Designing a minibinder against a Bacillaceae isochorismatase family protein

The surface covered on this target, an isochorismatase family protein from Bacillaceae, combined hydrophobic strands, backbone groups available for hydrogen bonding, and loops rich in small polar and acidic residues.

Target sequence: MHEEIHIPKNATFFDKTATNSFYGTGLLNYFKSEEIEHVVMMGCTTQHCIDSAVRTATINGLDVTLVGDGHSTTGSDILHAEQIIQHHNDTLHGHYNVENFSIVRKTEEDLFHPTHHLYR

Starting binder, 80 residues: QLKKLKEEYKEAIKKGYSEEEWKIIEKYLEELEKIIRNKLINEYKKNKKEDMRKYPLLHIYEKMVFARVLDPEKELKIHQ

Co-folded model of the target and the binder:
Amino acid sequence: MHEEIHIPKNATFFDKTATNSFYGTGLLNYFKSEEIEHVVMMGCTTQHCIDSAVRTATINGLDVTLVGDGHSTTGSDILHAEQIIQHHNDTLHGHYNVENFSIVRKTEEDLFHPTHHLYR
Amino acid sequence: QLKKLKEEYKEAIKKGYSEEEWKIIEKYLEELEKIIRNKLINEYKKNKKEDMRKYPLLHIYEKMVFARVLDPEKELKIHQ
């Protein structure tokens, strides 16, 4: 248990074994067993765990709402953190490689409506 | 409180990758998670639509992920 992070009492926890949150964790099976078809995503880091999770979820039949002000990273010698975050918000908003796709919405927006079905 | 933390967060993401800046980033995201969770719960209460009970919040960290399934029927059972 990470003592630096407040753990919600009603949350289900998965220990990651790779950058990808779905690899080796049973997370996808959990979503299937709960009949989940849409996931709201937030966390760290934008260009690694978040990028990987969004793309993996959509190819596995999940609609995604990525919280545009709810993912973060730090910068590198190549890109500032803000550029990485904004780039991902731009490229992951409305990604239509498959039937399921991701939409980027900020916390102050309506995170839930319109639903992805409206755009199909 | 959140306004002050947001200002610290903006500075932390500019300074680069260190343990101290990372703690600030994670604290900001934890406070934002609370806001988002409340929005999910309130949306369910307002609409009581079946499709809203299938909107889990996934909070991803480097070594773990918290999946919070906001199924109001399950939430009500916990408090009974």
């Amino acid at each position: 248990m990470h003592e630096e992070i407040h753990i919600p009492k009603n949350a289900t926890f998965f220990d990651k074994t790779a950058t990808n949150s779905f690899y080796g964790t049973g997370l996808l099976n959990y979503f299937k067993s709960e009949e989940i078809e849409h996931v709201v995503m937030m966390g760290c880091t934008t260009q690694h765990c978040i990028d990987s999770a969004v793309r993996t979820a959509t190819i596995n039949g999940l609609d995604v709402t990525l919280v545009g002000d709810g993912h973060s990273t730090t910068g590198s010698d190549i890109l500032h953190a803000e550029q990485i975050i904004q780039h991902h918000n731009d490229t992951l908003h409305g990604h239509y490689n498959v039937e399921n796709f991701s939409i980027v919405r900020k916390t102050e927006e309506d995170l839930f409506h319109p639903t992805h079905h409206l755009y199909r | 409180q959140l306004k002050k933390l947001k200002e610290e967060y903006k500075e932390a993401i500019k300074k680069g990758y260190s343990e101290e800046e990372w703690k600030i980033i994670e604290k900001y995201l934890e406070e934002l998670e609370k806001i988002i969770r409340n929005k999910l719960i309130n949306e369910y209460k307002k609409n009581k639509k079946e499709d809203m009970r299938k909107y889990p919040l996934l909070h991803i960290y480097e070594k773990m992920v918290f999946a919070r399934v906001l199924d109001p029927e399950k939430e009500l059972k916990i408090h009974q």

The binder's first strand paired with target V40 to C44, and its second with target T12 to K16. Its first helix reached target S72, while its second ran from target T74 past G70 to F112. All structures and all gains, losses and neutral effects described here were computed, not measured. Each design was made from the best one so far, called the template.

The first design combined M52Y, L58A and F66H and was predicted to be harmless, leaving the template unchanged. In the first strand, alanine lost the leucine's packing against target L27, F31, V39 and M41 but kept its backbone hydrogen bonds to V40 and M42. In the second, histidine retained only target F13 among the phenylalanine's partners. Loop position 52 made no lasting contact either way. The contacts did not explain why the losses were tolerated.

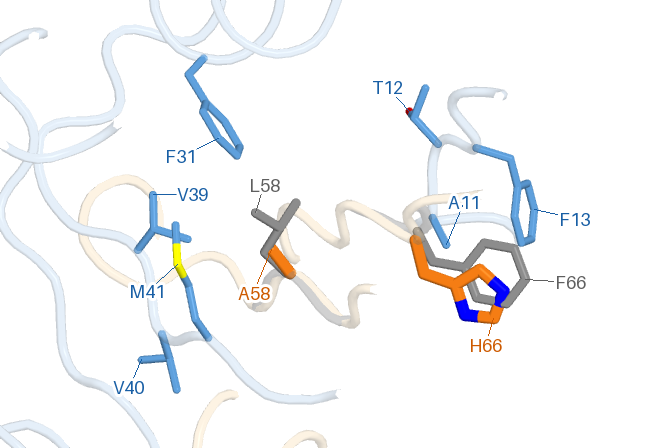
L58A and F66H near target F13, F31, V39 and M41, with old side chains gray, new ones orange and target residues blue. In every panel, a dashed line is a polar contact in that particular model; the discussion ignores those that don't recur across predictions.

L58M alone was also predicted to be harmless, and was not adopted. Methionine, flexible and similarly hydrophobic, preserved the leucine's contacts and reached target F22 as well, without any evident benefit.

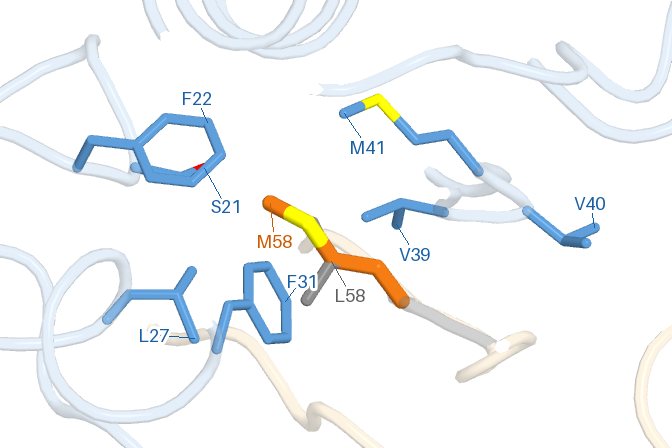
L58M among target F22, L27, F31 and M41.

Y55V, in the loop before the first strand, was predicted to be helpful and became the template. Valine lay against target H38 and F112, as tyrosine had. Nearby, binder R53 gained salt bridges to target E35 and E37, so the smaller side chain may have let the loop settle against this acidic patch.

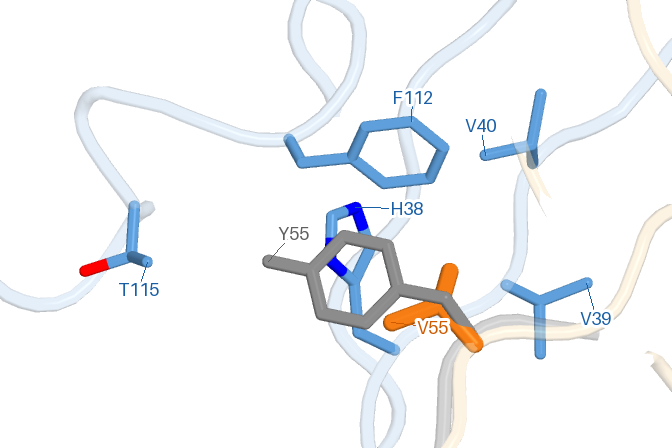
Y55V beside target H38 and F112.

Pairing L29Y with L32F in the second helix was predicted to be very harmful. Tyrosine added hydrogen bonds to the backbone of target G43 and G70, and phenylalanine spread beyond target D69 and T107 onto M42, V67 and G70. However, the binder shifted, its Y9 losing a hydrogen bond to target S72 and its W22 leaving target C44 and T73. The rings may have been too bulky for the helix to sit as before.

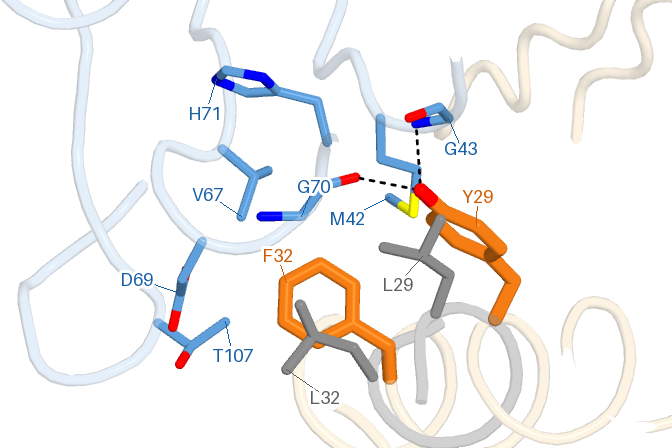
L29Y and L32F near target G43, D69, G70 and T107.

Together, K39R, K63R and R68Q were predicted to be harmful. In the second helix, R39 bonded to the backbone of target T107 and E108 instead of T107 and E109, and lost the lysine's contact with target F112. Binder R63, in a loop, gained a backbone bond to target K16, while Q68 in the second strand traded target F13 for P8. Binder E43 also let go of target F112 and H113, suggesting a loosened helix end.

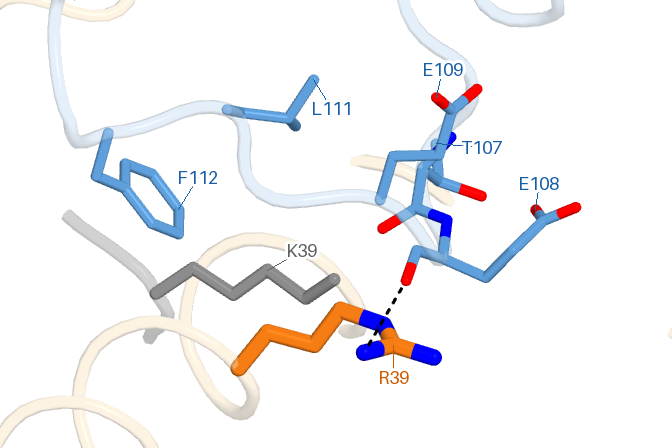
K39R near target T107, E108, E109 and F112.

The design carrying I25T and Y28N was predicted to be strongly harmful. Both sat in the second helix, where position 25 only grazed the target before and after. The shorter asparagine lost the tyrosine's hydrogen bond to the backbone of target D69, and the binder moved, separating its Y9 from target S72. Either original residue might have helped position the helices.

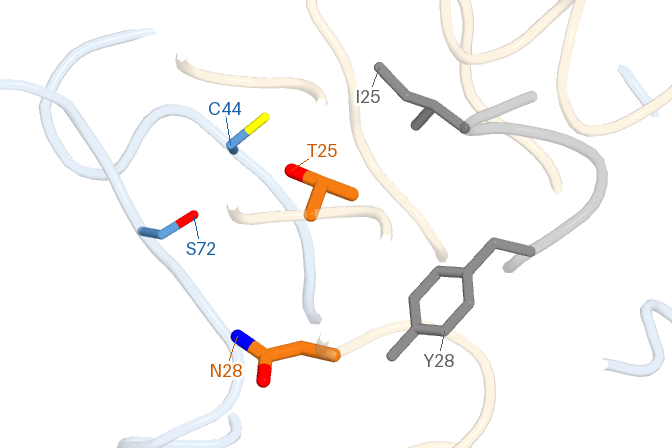
I25T and Y28N near target C44 and S72, with the old binder overlaid on the new pose.

E43P on its own was predicted to be harmful. Glutamate had rested against target F112 and hydrogen-bonded to H113, whereas proline merely brushed H113. Proline lacks the amide hydrogen that a helix uses, and distortion of the second helix could explain why binder L32, I35 and K39 also lost contacts.

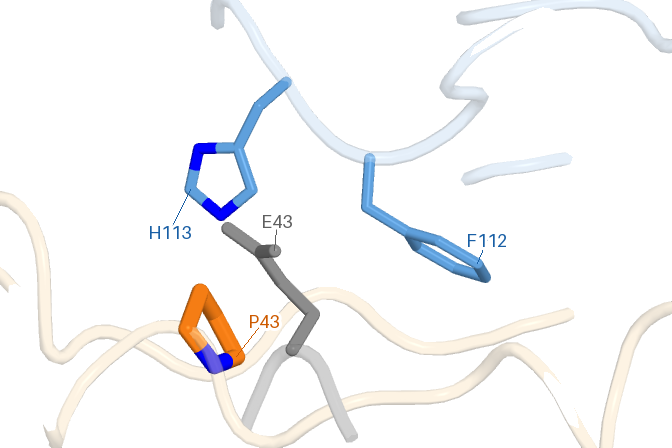
E43P beside target F112 and H113.

The single substitution L32K was likewise predicted to be harmful. Lysine kept the packing against target D69 and T107, reached M42 and formed a salt bridge with D69, although binder R53 lost its bridge to target E35. Removing water from a charge in a packed site may have cost more than the new ion pair returned.

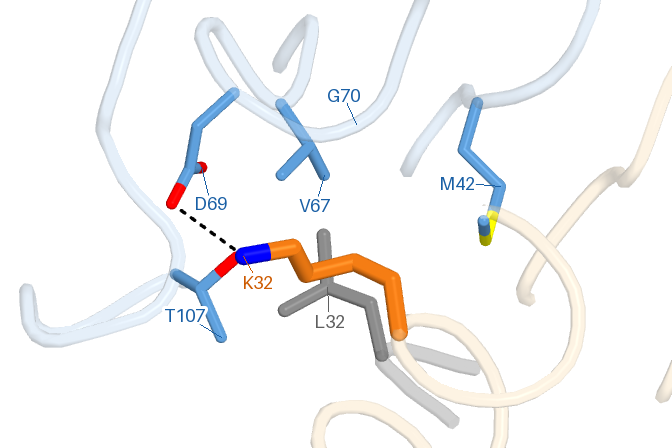
L32K near target M42, D69 and T107.

Combining L29Y, L40Q and R53N was predicted to be very harmful. Tyrosine kept the leucine's partners and bonded to the backbone of target S72, but binder W22 lost target T73 and T74. Glutamine put a polar side chain against target F112, and neutral asparagine gave up the loop's salt bridges to target E35 and E37. Any of these could have contributed, though both designs containing Y29 disturbed binder W22.

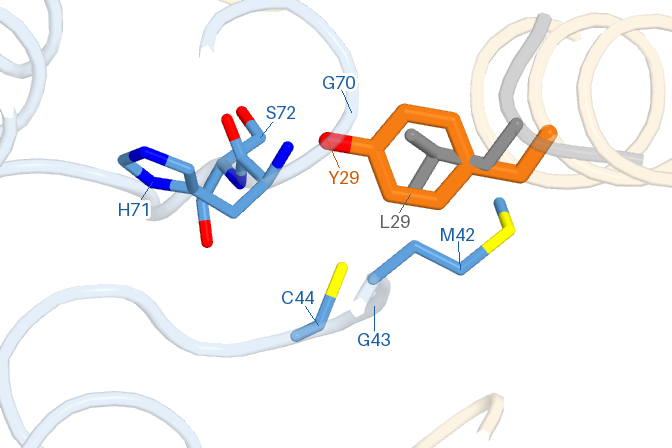
L29Y near target M42, G43, G70 and S72.

K54A, L57G and V69S, made together, were predicted to be harmful. Alanine removed a loop salt bridge to target E34, glycine removed first-strand packing against target V40, M41 and M42, and serine lost the second strand's contacts with target T12, F14 and F31. The binder shifted, plausibly because it had lost several supports at once.

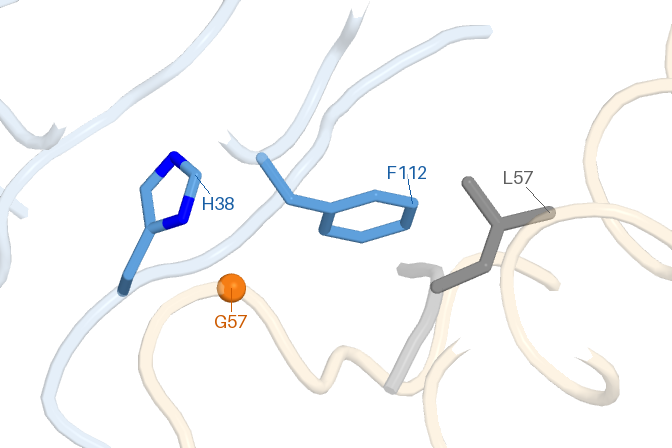
L57G near target H38 and F112, with the old binder overlaid on the new pose.

A design with G16S, L58N and R68M was predicted to be harmful too. Polar asparagine left target L27 and M41 for F31, I36 and V39, and lost the backbone bond to M42. Methionine lost the arginine's contact with target F13, while loop position 16 had hardly touched the target to begin with. Weaker strand pairing may have contributed to the accompanying shift of the binder.

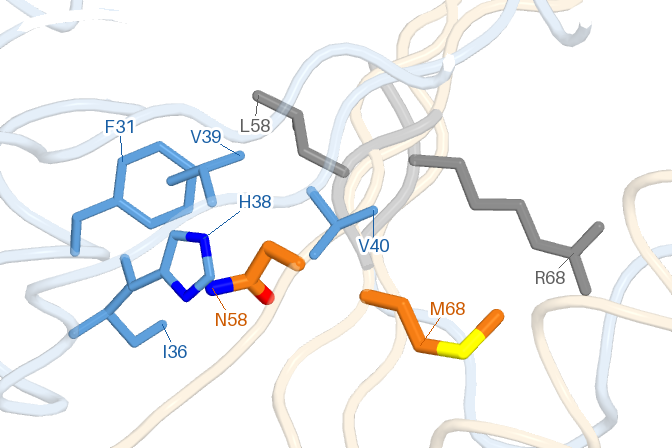
L58N and R68M with target F31, I36, V39 and V40, the old binder overlaid on the new pose.

By itself, L29A was predicted to be harmful. Alanine kept none of the leucine's packing against target M42, G43 and G70, and the binder changed position. Glycines leave room for a partner's side chain, and a methyl group was probably too short to fill it, whereas tyrosine may have overfilled it.

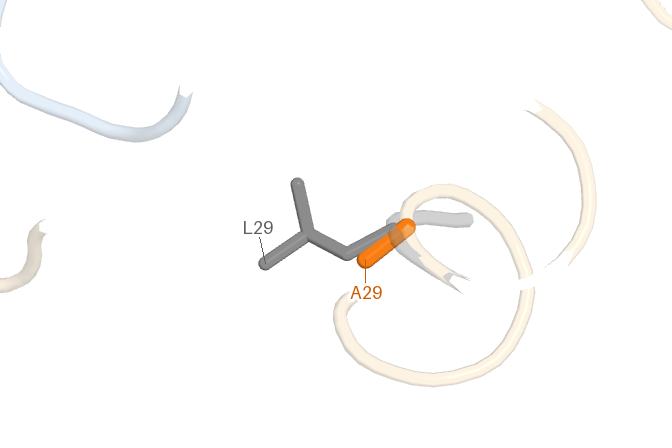
L29A with the old binder overlaid on the new pose and no target residue near enough to draw.

P56T, just before the first strand, was predicted to be harmless and was not carried forward. Threonine kept the proline's contacts with target I36, V39 and V40, adding packing against F31 and a backbone bond to H38. Losses at binder I35, K39 and R53 may have offset those gains.

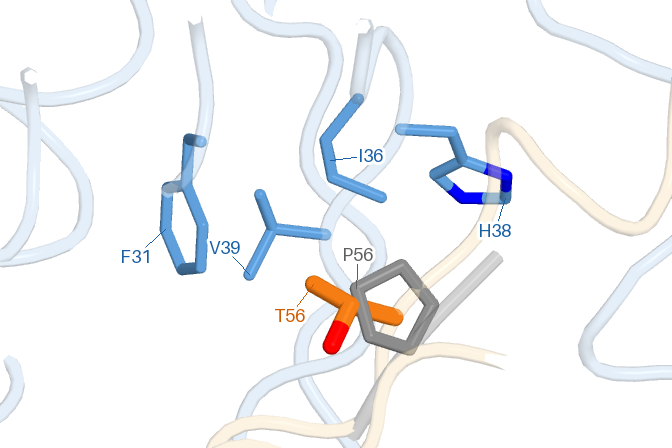
P56T near target F31, I36, H38 and V39.

The combination of Y9E, L32F and K74S was predicted to be severely harmful. In the template, Y9 had bonded to target S72, L32 had lain against target D69 and T107, and K74 in the third helix had made only glancing contact. The altered binder could not be placed reliably, so no new contacts could explain the result.

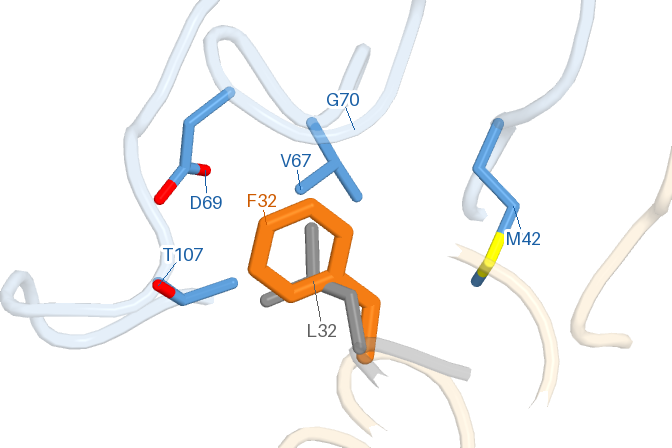
L32F with target V67, D69, G70 and T107.

L32F with K39M and I60L was also predicted to be very harmful. Phenylalanine again reached target V67 and G70, while binder Y28 lost its bond to target D69. Methionine, lacking lysine's amino group, gave up the hydrogen bonds to target T107 and E109. In the first strand, L60 preserved the isoleucine's contacts and added target C49. The helix changes therefore seemed the likelier cause, although neither was isolated.

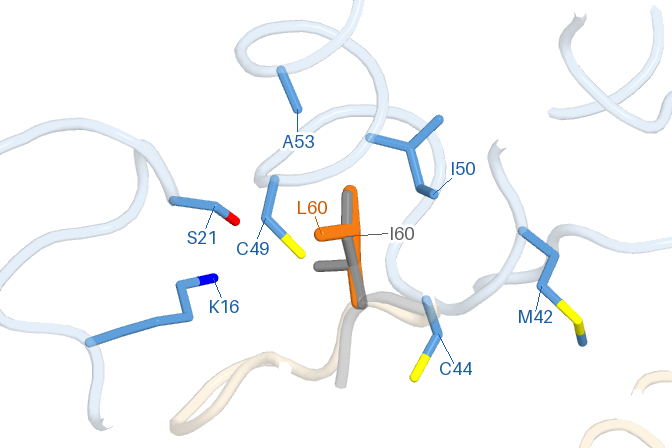
I60L near target M42, C44, C49 and I50.

E21N and L40M, both in the second helix, were predicted to be helpful and joined Y55V in the template. Position 21 had no persistent target partner in either form, and methionine lay against target F112 just as leucine had. Binder I35 and K39 actually lost contacts, so the contacts did not account for the improvement.

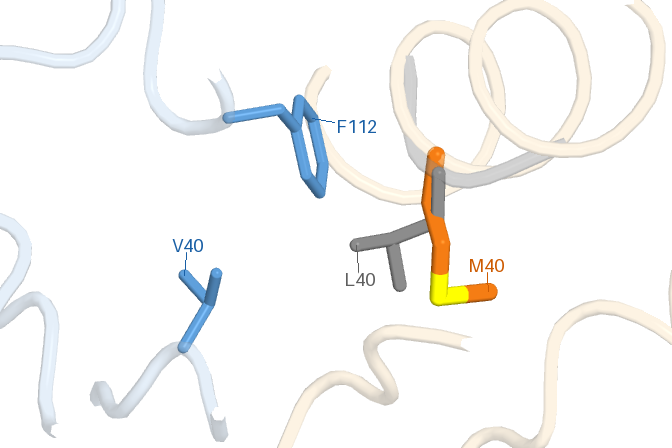
L40M beside target V40 and F112.

On this template, E19N with L58A was predicted to be harmful. Position 19, in the second helix, formed no stable contact before or after. Alanine kept the strand's backbone bonds but lost target L27 and M41, and binder R53 lost its salt bridges. Since L58A had been tolerated in the first design, its effect may have depended on the surrounding sequence, or E19N may have been responsible.

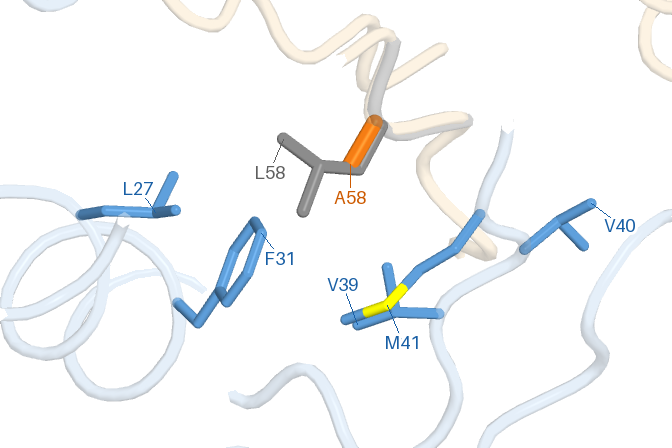
L58A near target L27, F31, V40 and M41.

I13Q, V65N and I78E were together predicted to be helpful, and all entered the template. In the first helix, glutamine exchanged packing against target A81 for a hydrogen bond to S72. In the third, glutamate turned a packing contact with target N10 into a hydrogen bond. Binder N65 kept the second strand's backbone bond to target K16, and binder K39 gained bonds to the backbone of target E108 and E109. Polar side chains plausibly suited these polar edges, but no single substitution could be credited.

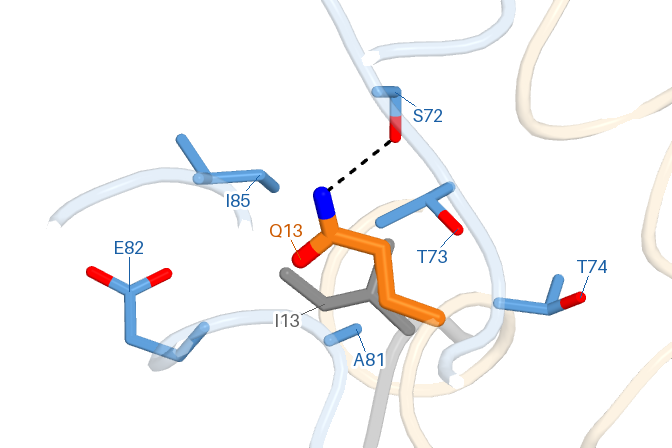
I13Q near target S72, T74 and A81.

L29I paired with L58H was predicted to be very harmful. Isoleucine kept target G43 and G70 and added H71 and S72. Histidine left target L27 and M41 for I36 and, like asparagine earlier, lost the backbone bond to M42. A polar residue may again have unsettled the strand, although the branched isoleucine could also have strained the helix.

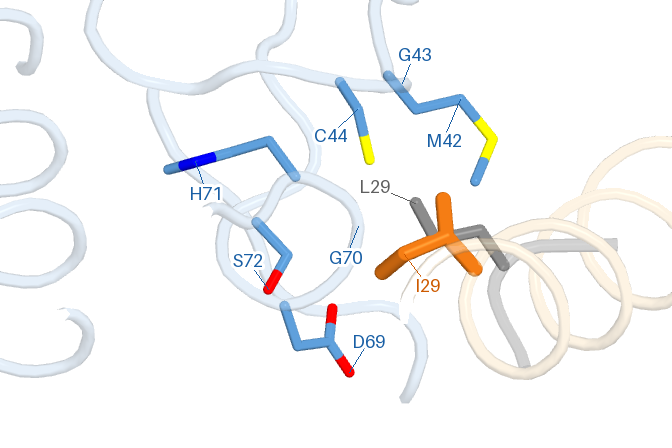
L29I near target G43, G70, H71 and S72.

The best design overall carried I13Q, E21N, L40M, Y55V, V65N and I78E. As a set, these were predicted to be very helpful relative to the start, and the interface was modelled with confidence.

Final sequence: QLKKLKEEYKEAQKKGYSEENWKIIEKYLEELEKIIRNKMINEYKKNKKEDMRKVPLLHIYEKMNFARVLDPEKELKEHQ

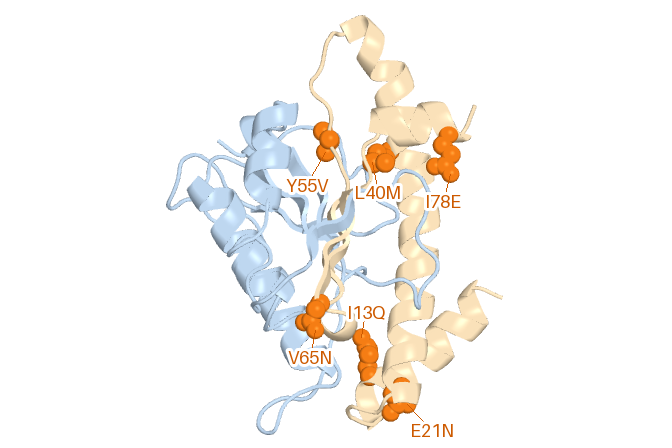
The final complex, with the target pale blue, the binder pale orange and side chains that differ from the start as orange spheres.

The predictions favored a binder whose positions 56 to 60 paired with the backbone of target V40 to C44, with a second strand along target T12 to K16. Binder L57 supplied hydrophobic packing, and position 58 accepted leucine or methionine. Alanine there gave mixed results, and designs with asparagine or histidine fared worse. In the binder's second helix, the predictions favored leucine at 29 and 32, flanked by W22 against target C44 and T73 and by I36 and M40 against target F112. Alanine at 29, lysine at 32 and proline at 43 were each disfavored alone, and aromatic rings at 29 or 32 were disfavored in every combination tried.

Around that core, the favored binder had lysine at 39 to bond with the target backbone, a compact valine at 55, and positive charges at 53 and 54 facing target E34 to E37. At its edges, it offered polar side chains at 9 and 13 to target S72, and at 78 to target N10.